# Designing a minibinder for a LuxR family regulator

Our target is a LuxR family transcriptional regulator from Spirosoma.

Target sequence: MFTHLIPPGGILIAKQDMLLCETLKESLQARRLHVRGCITDGREALRLIQHQHPSIAILGAEMPGMNGIDIVRHIEDHHMPIKCIIYAKSRRPDYLAEALKLNVKGYLFVNSGFAELFYCVQEVLDDRSYITPLAHQVVDELIAKLPPKPTDTTDLSRLTTREREILCLIAQCFTNNQIADRICRSVATVNNHRHNIMKKLNLQGHHQLLPYALSVYQALS

Starting binder: MSEVEKEMRRKRIEFIKAFAAEMKRLGEQAKKNGIELDEEIAAFASSASSSGLDLSEYEGMSSNEIANRLYDAYDEYKKALKKYYEELRKKQ

Folding the sequences together gives this model.
């Protein structure tokens, strides 16, 4: 399985969960890989990386002392020849955004189990990178929350003059009370207009209405 | 590194830049006007824009141009990523 690509500097494992760390160490050792240690503190992990220069570092994103993303950033800033794999417990979008900007060799989730991690290690040993498809699902979910591509804004012609006025006030971030005051109507009337606007624009809830209004504001004004 | 992986990495950076530029625009509007962005979008955007990425190509672009660039860059990144995963499967 790993017979042609044994890393000479070994593998360092740093994860907050000691049981996971020790179990992974045993599994890698059973596959004839040299594991230099299991560390649960990120600051200690960085210290060992600086002194021992492992070939591969498998890092938890969440650790006391220093998170795995910060360790990767340090390695890249100092041009250290260490191949980093982030093995994250959570699907945090901020960690993913940083990992996509950094030159991580691997990014995957603990929930996927060890089989995907071993596949990732093999790819990294072959001088390739591997980001789990599940990480890109997080990005897909974020993009799906954004308003439609602006070229679909031609549907603004379906709004009445009053509805366009209200959409413009929404883009200026006035509250329902402030809008009601400006058009001399009740808040209930404003809510009805907002509902009709969302229906005509095929928006799937009020959380999409404000980003949409912002995206088309130039066309409204 | 293969040419497929190099292209995927180029498209990834282009996507991150486009996302950072669009979210900077939306975030500035939200902050100015007291609006709350979706928590996960805000977290991704903050991290995407926090490093020294060169966003100078987005200076002077209209709001529509920036938004269209995001969707185009995302589509291109997805295409490059699909080709890269296909390459990995063939080498198994």
């Amino acid at each position: 399985m790993f017979t042609h690509l044994i890393p000479p500097g070994g593998i360092l494992i740093a994860k907050q969960d000691m049981l996971l760390c020790e179990t992974l160490k045993e599994s890698l050792q059973a596959r004839r890989l040299h594991v230099r240690g299991c560390i649960t503190d990120g600051r200690e992990a960085l210290r060992l990386i600086q002194h021992q220069h492992p070939s591969i570092a498998i890092l938890g994103a969440e650790m006391p002392g220093m998170n795995g993303i910060d360790i990767v950033r340090h390695i890249e800033d100092h041009h250290m020849p260490i191949k980093c794999i982030i093995y994250a417990k959570s699907r945090r979008p901020d960690y993913l955004a940083e990992a996509l900007k950094l030159n991580v060799k691997g990014y995957l989730f603990v929930n996927s189990g060890f089989a995907e991690l071993f596949y990732c290690v093999q790819e990294v040993l072959d001088d390739r990178s591997y980001i789990t498809p599940l990480a890109h699902q997080v990005v897909d979910e974020l993009i799906a929350k954004l308003p439609p591509k602006p070229t679909d804004t031609t549907d603004l012609s379906r709004l009445t003059t009053r509805e366009r006025e209200i959409l413009c006030l929404i883009a200026q971030c006035f509250t329902n009370n402030q809008i009601a005051d400006r058009i001399c109507r009740s808040v209930a009337t404003v809510n009805n207009h907002r509902h009709n606007i969302m229906k005509k624009l095929n928006l799937q809830g009020h959380h999409q209405l404000l980003p949409y209004a912002l995206s088309v504001y130039q066309a409204l004004s | 590194m293969s040419e497929v992986e190099k292209e995927m990495r180029r498209k990834r950076i282009e996507f991150i830049k486009a996302f950072a530029a669009e979210m900077k625009r939306l975030g500035e509007q939200a902050k100015k006007n007291g609006i709350e962005l979706d928590e996960e979008i805000a977290a991704f955007a903050s991290s995407a824009s926090s490093s020294g990425l060169d966003l100078s190509e987005y200076e002077g672009m209209s709001s529509n141009e920036i938004a269209n660039r995001l969707y185009d860059a995302y589509d291109e990144y997805k295409k490059a990523l699909k080709k890269y995963y296909e390459e990995l499967r063939k080498k198994q």

Every structure and binding effect we discuss is computed, and none has been checked by experiment.

## The three helices and their partners

Trial 1 makes R25E, N64L and A67E. The binder's A67 rests against target P150, while R25 and N64 only graze the target. Together, the mutations severely compromise predicted affinity. No reliable pose emerges, though a charged glutamate may suit that proline surface poorly.

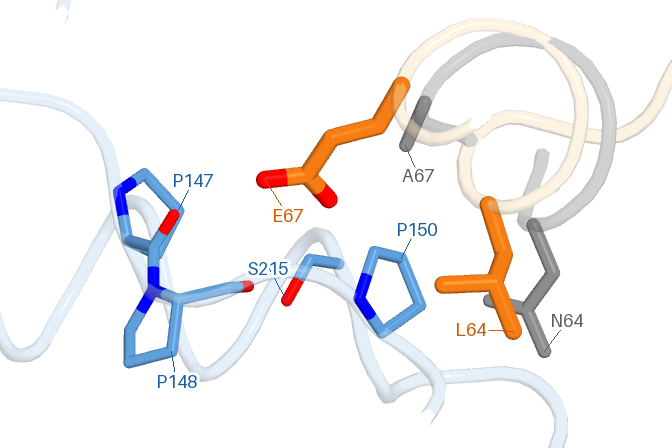
N64L and A67E overlaid on the earlier pose, with old side chains gray, new ones orange and target P147, P148, P150 and S215 blue. These views use one predicted model apiece and draw its polar contacts as dashes; the text counts only contacts that most of the models share.

In trial 2 we examine E5D, F44Y and Y74N. Binder E5 hydrogen-bonds to target S129, F44 nestles among target P93, A97, L100 and L142, and Y74 meets target V139, D140 and I143. Predicted binding is greatly diminished, and the pose is uncertain. Perhaps both hydrophobic patches resist more polar partners.

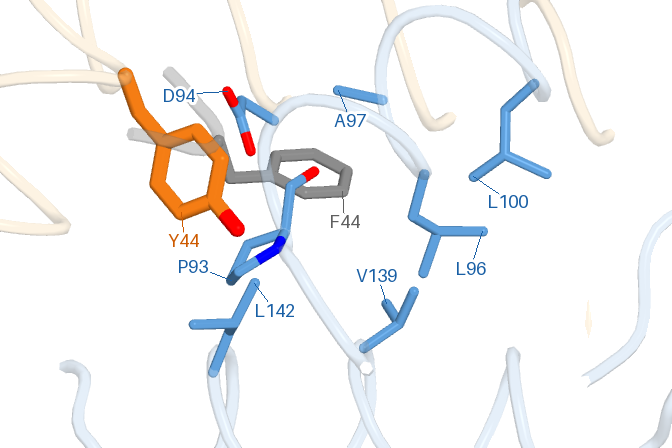
F44Y overlaid on the earlier pose, among target P93, A97, L100 and L142.

Trial 3 assesses M8Y, Q29E and I41Y, whose original residues respectively brush target S129, touch L214 and lean on K145. The variant is predicted to bind far less strongly than the best design so far. Y8 reaches target H136 and Y41 adds L146, but binder positions 23, 29, 33 and 38 lose packing. The larger rings may unsettle their neighbors.

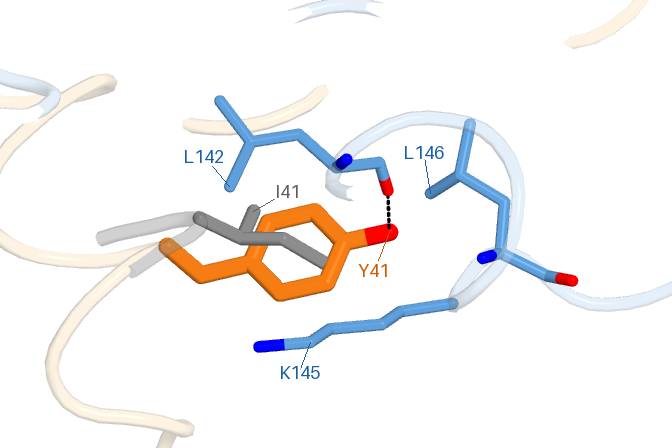
I41Y beside target L142, K145 and L146.

Trial 4 combines E40A, F44Y, L70I and Y71K. Binder E40 forms a salt bridge with target K145, F44 fills its hydrophobic patch, L70 skims target I143 and L146, and Y71 follows the target's P147–K149 loop. These mutations sharply compromise modeled affinity, leaving no dependable pose. Removing the acid or burying a hydroxyl could be responsible.

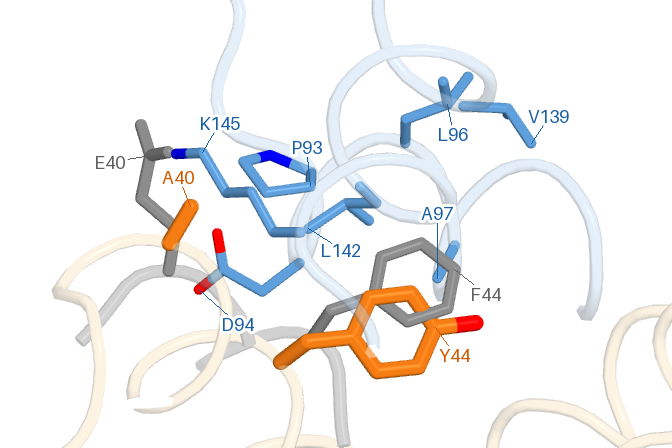
F44Y and E40A near target P93, A97, L142 and K145.

## Around target H136, K145 and K101

Trial 5 examines E40D, D72E, L81A and Y85E. Binder E40 and D72 pair with target K145 and K149. L81 and Y85 touch target H136, with Y85 also reaching I131 and P133. Predicted binding is essentially unaffected, so we keep the starting design. D40 holds its salt bridge, E72 loses its own, A81 barely reaches H136, and E85 retains only the hydrogen bond to H136. The lost contacts seem dispensable in this combination.

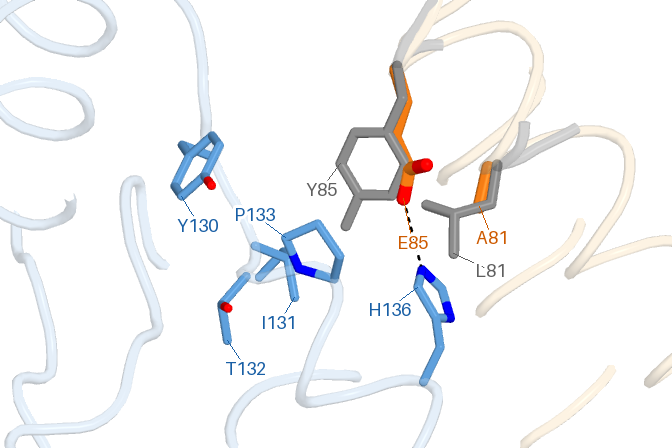
Y85E and L81A beside target I131, P133 and H136.

For trial 6, consider S47M, A67D and L70P. Binder S47 contacts target D94, E98 and K101, A67 meets P150, and L70 lies near I143. This variant is expected to bind far more weakly than the best design so far. We have no trustworthy pose, but proline lacks a backbone hydrogen-bond donor and could disrupt binder helix 3.

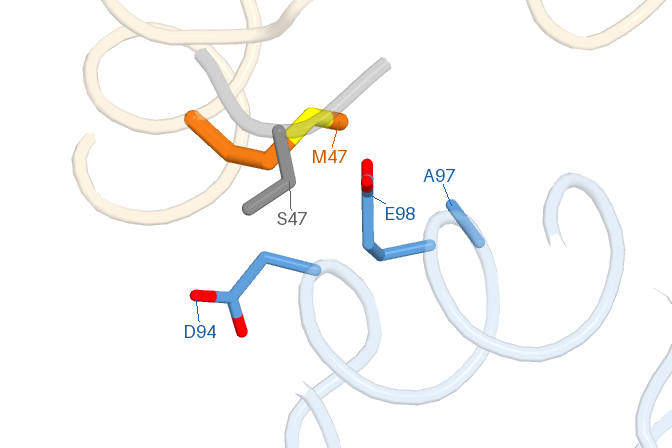
S47M near target D94, A97 and E98.

Trial 7 brings D38E, I41M and Y74N. Binder D38 and I41 both engage target K145, while Y74 covers V139 and I143. The mutations heavily compromise predicted affinity, and placement is unresolved. Y74N recurs from trial 2, suggesting that asparagine cannot replace the ring's broad surface.

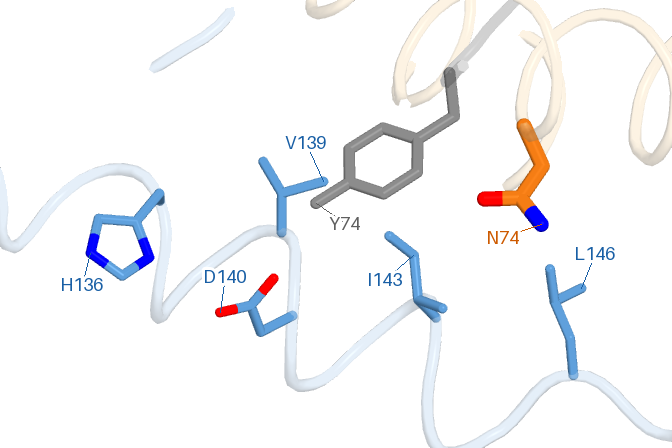
Y74N among target H136, V139, D140 and I143.

In trial 8 we examine L26Y, E40D, S51L and N68E. Binder L26 has no steady partner, while the others engage target K145, K101 and K149, respectively. Modeled binding is much diminished. Y26 finds target P211, L51 packs against E98, and E68 leaves K149. D40 again keeps its bridge, so suspicion falls on the other mutations, perhaps because binder F44 loses target L100.

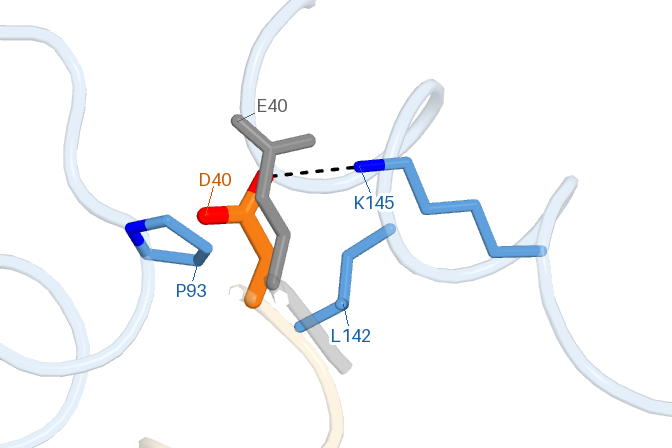
E40D beside target P93, L142 and K145.

## The binder's two ends

Trial 9 assesses E5R, R25K and Y85F. Binder E5 hydrogen-bonds to target S129, R25 grazes S215, and Y85 hydrogen-bonds to H136 and the I131 backbone. The variant is predicted to bind much less strongly than the best design so far. F85 loses those bonds, and R5 sits near target K105. Repulsion between these positive charges may contribute.

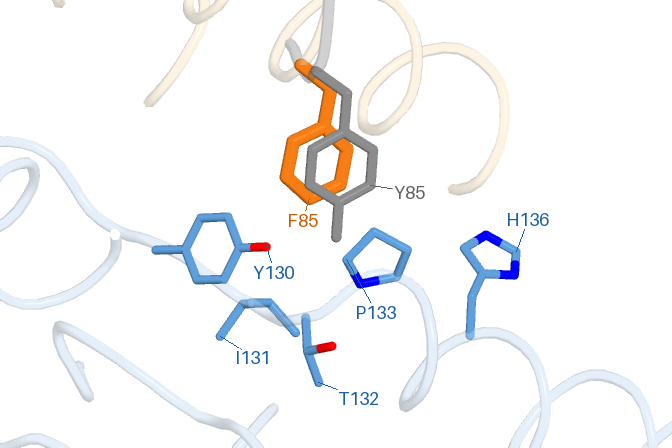
Y85F near target Y130, I131, P133 and H136.

Trial 10 makes E5I, A43K and L81F, where the old residues respectively bond to target S129, brush D94 and touch H136. The mutations compromise predicted affinity. F81 gains target I131, but I5 and K43 have no stable partners. Binder F44 and S51 also let go of target L100 and K101, possibly outweighing that gain.

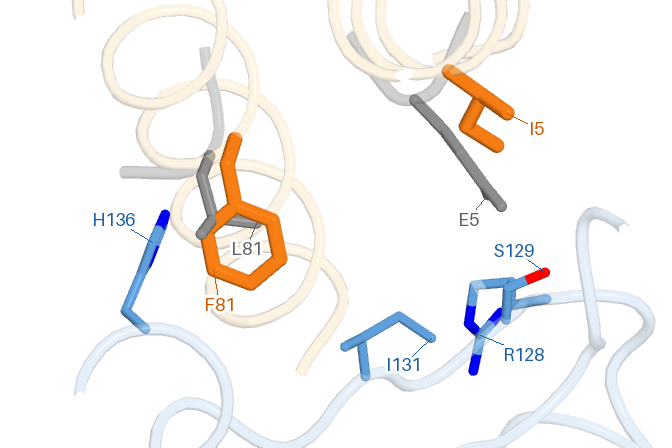
L81F and E5I with target R128, S129, I131 and H136.

## The hydrophobic center

Trial 11 examines F19M, F44M, L70F and Y71K. Binder F19 rests on target I143, F44 spans P93, A97, L100 and L142, L70 hardly reaches I143 and L146, and Y71 lines the P147–K149 loop. Predicted binding is enhanced, and we carry all four mutations forward.

F70 now presses against target I143 and L146, M19 turns to A97, and M44 touches P93, D94 and L142. K71 has no steady contact. Flexible methionines may accommodate the new ring, although we cannot credit any mutation alone.

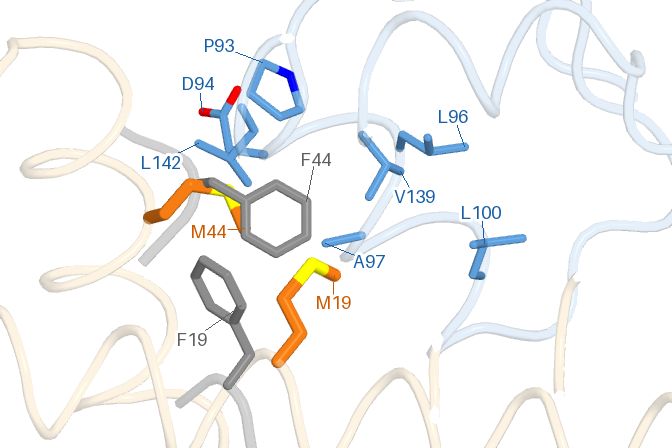
F44M and F19M among target P93, D94, A97 and L142.

## Helix 3 and the rim

Trial 12 assesses S63I, N64D, K78V and Y85E. Binder S63 and N64 touch target P150, K78 meets H136, and Y85 contacts Y130, I131 and P133. The variant is modeled to bind far less strongly than the best design so far. Without a reliable pose the cause is unclear, especially as Y85E is tolerated in trial 5.

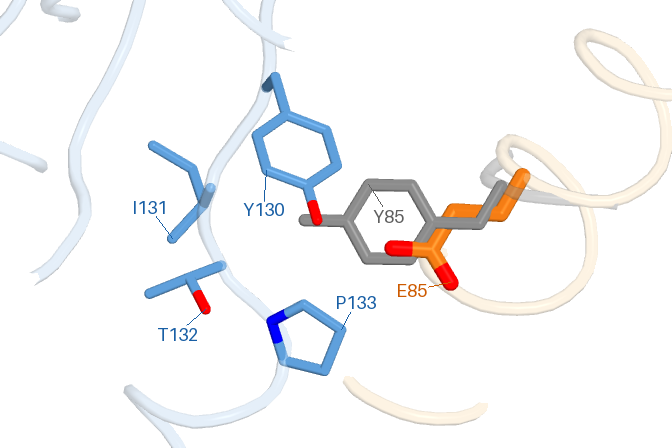
Y85E overlaid on the earlier pose, beside target Y130, I131 and P133.

Trial 13 introduces N33F, A67E and Y84Q, replacing partners of target L214, P150 and the S129 backbone, respectively. These mutations badly compromise computed affinity, and no clear pose results. As in trials 1 and 6, an acid at binder position 67 is a plausible culprit.

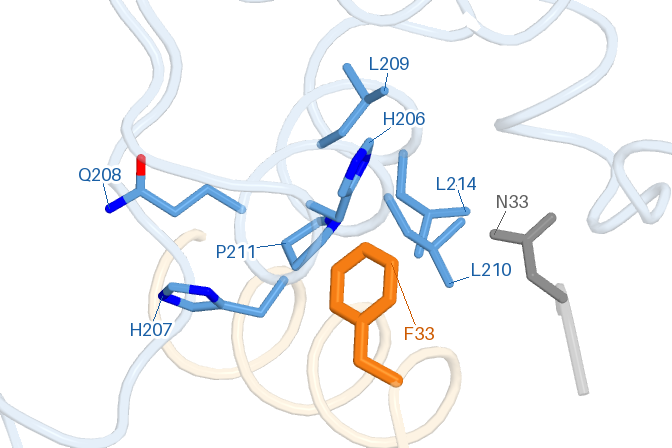
N33F overlaid on the earlier pose, near target L210, P211 and L214.

In trial 14 we examine N68Y, Y74V and Y84L. The original residues hydrogen-bond to target K149, to H136 and D140, and to S129, respectively. Predicted binding is strongly diminished. The pose is uncertain, but valine and leucine cannot supply the tyrosines' hydroxyls, which may matter.

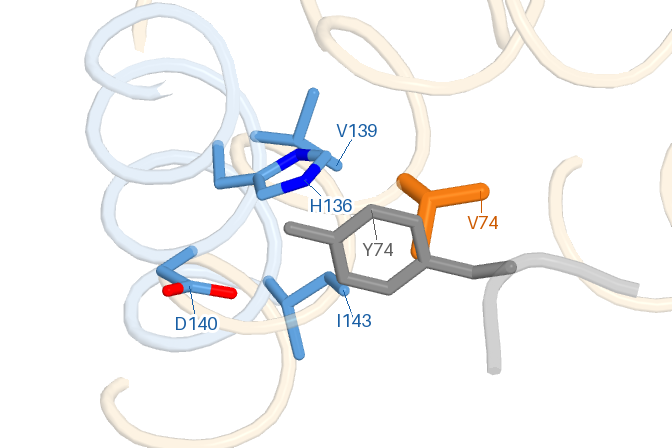
Y74V overlaid on the earlier pose, among target H136, V139, D140 and I143.

Trial 15 assesses L26F, E40I and L53A. Binder L26 now touches target P147, E40 pairs with K145, and L53 leans on K101. The variant is expected to bind far more weakly than the best design so far, with no settled pose. As in trial 4, losing the acid at binder position 40 may be costly.

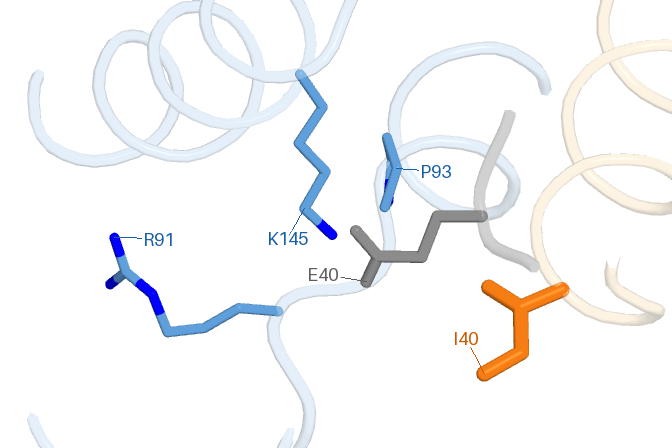
E40I overlaid on the earlier pose, near target R91, P93 and K145.

Trial 16 makes R9I, I35V and K71Y. Binder R9 lies near the similarly charged target K105, I35 touches L214, and K71 lacks a steady partner. The mutations boost predicted affinity, and we keep all three. The restored Y71 packs against target I143 and K149, while I9 and V35 make no lasting contacts. Renewed packing and less repulsion near K105 may both help, although binder K91 now approaches the positive target R128.

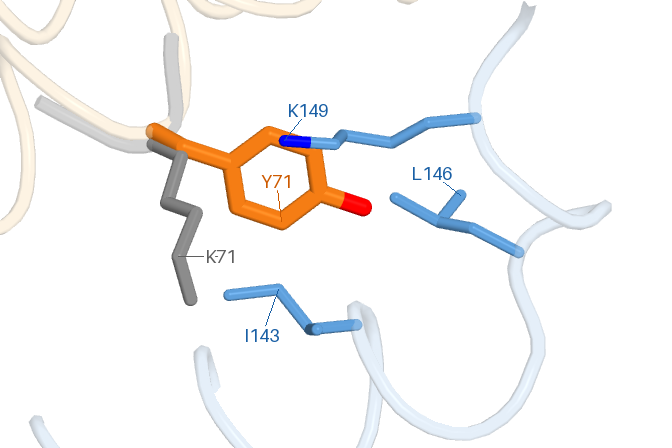
K71Y beside target I143, L146 and K149.

## The interface as a whole

That gives us our best design overall, predicted to bind better than the start. It carries R9I, F19M, I35V, F44M and L70F.

Final binder: MSEVEKEMIRKRIEFIKAMAAEMKRLGEQAKKNGVELDEEIAAMASSASSSGLDLSEYEGMSSNEIANRFYDAYDEYKKALKKYYEELRKKQ

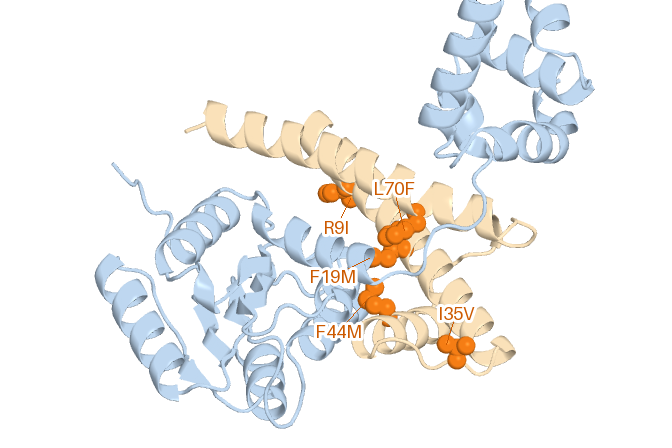
The final complex, with the target pale blue, the binder pale orange and side chains that differ from the start as orange spheres.

So what does this target want? Our mutations come in groups, so each lesson is an inference.

At the center, the predictions favor binder methionines at 19 and 44, facing target A97, and aromatic rings at 70, 71 and 74 around target I143. Tyrosine at 74 also hydrogen-bonds to target D140. At the rim, they favor an acid at binder position 40 for target K145, a small alanine at 67 against P150, and a tyrosine at 84 for the S129 backbone. Binder positions 81 and 85 can tolerate change, depending on context.

The predictions argue against acids at binder position 67, proline at 70, tyrosine at 44, smaller side chains at 74, and positive charges at 5 or 9, near target K105.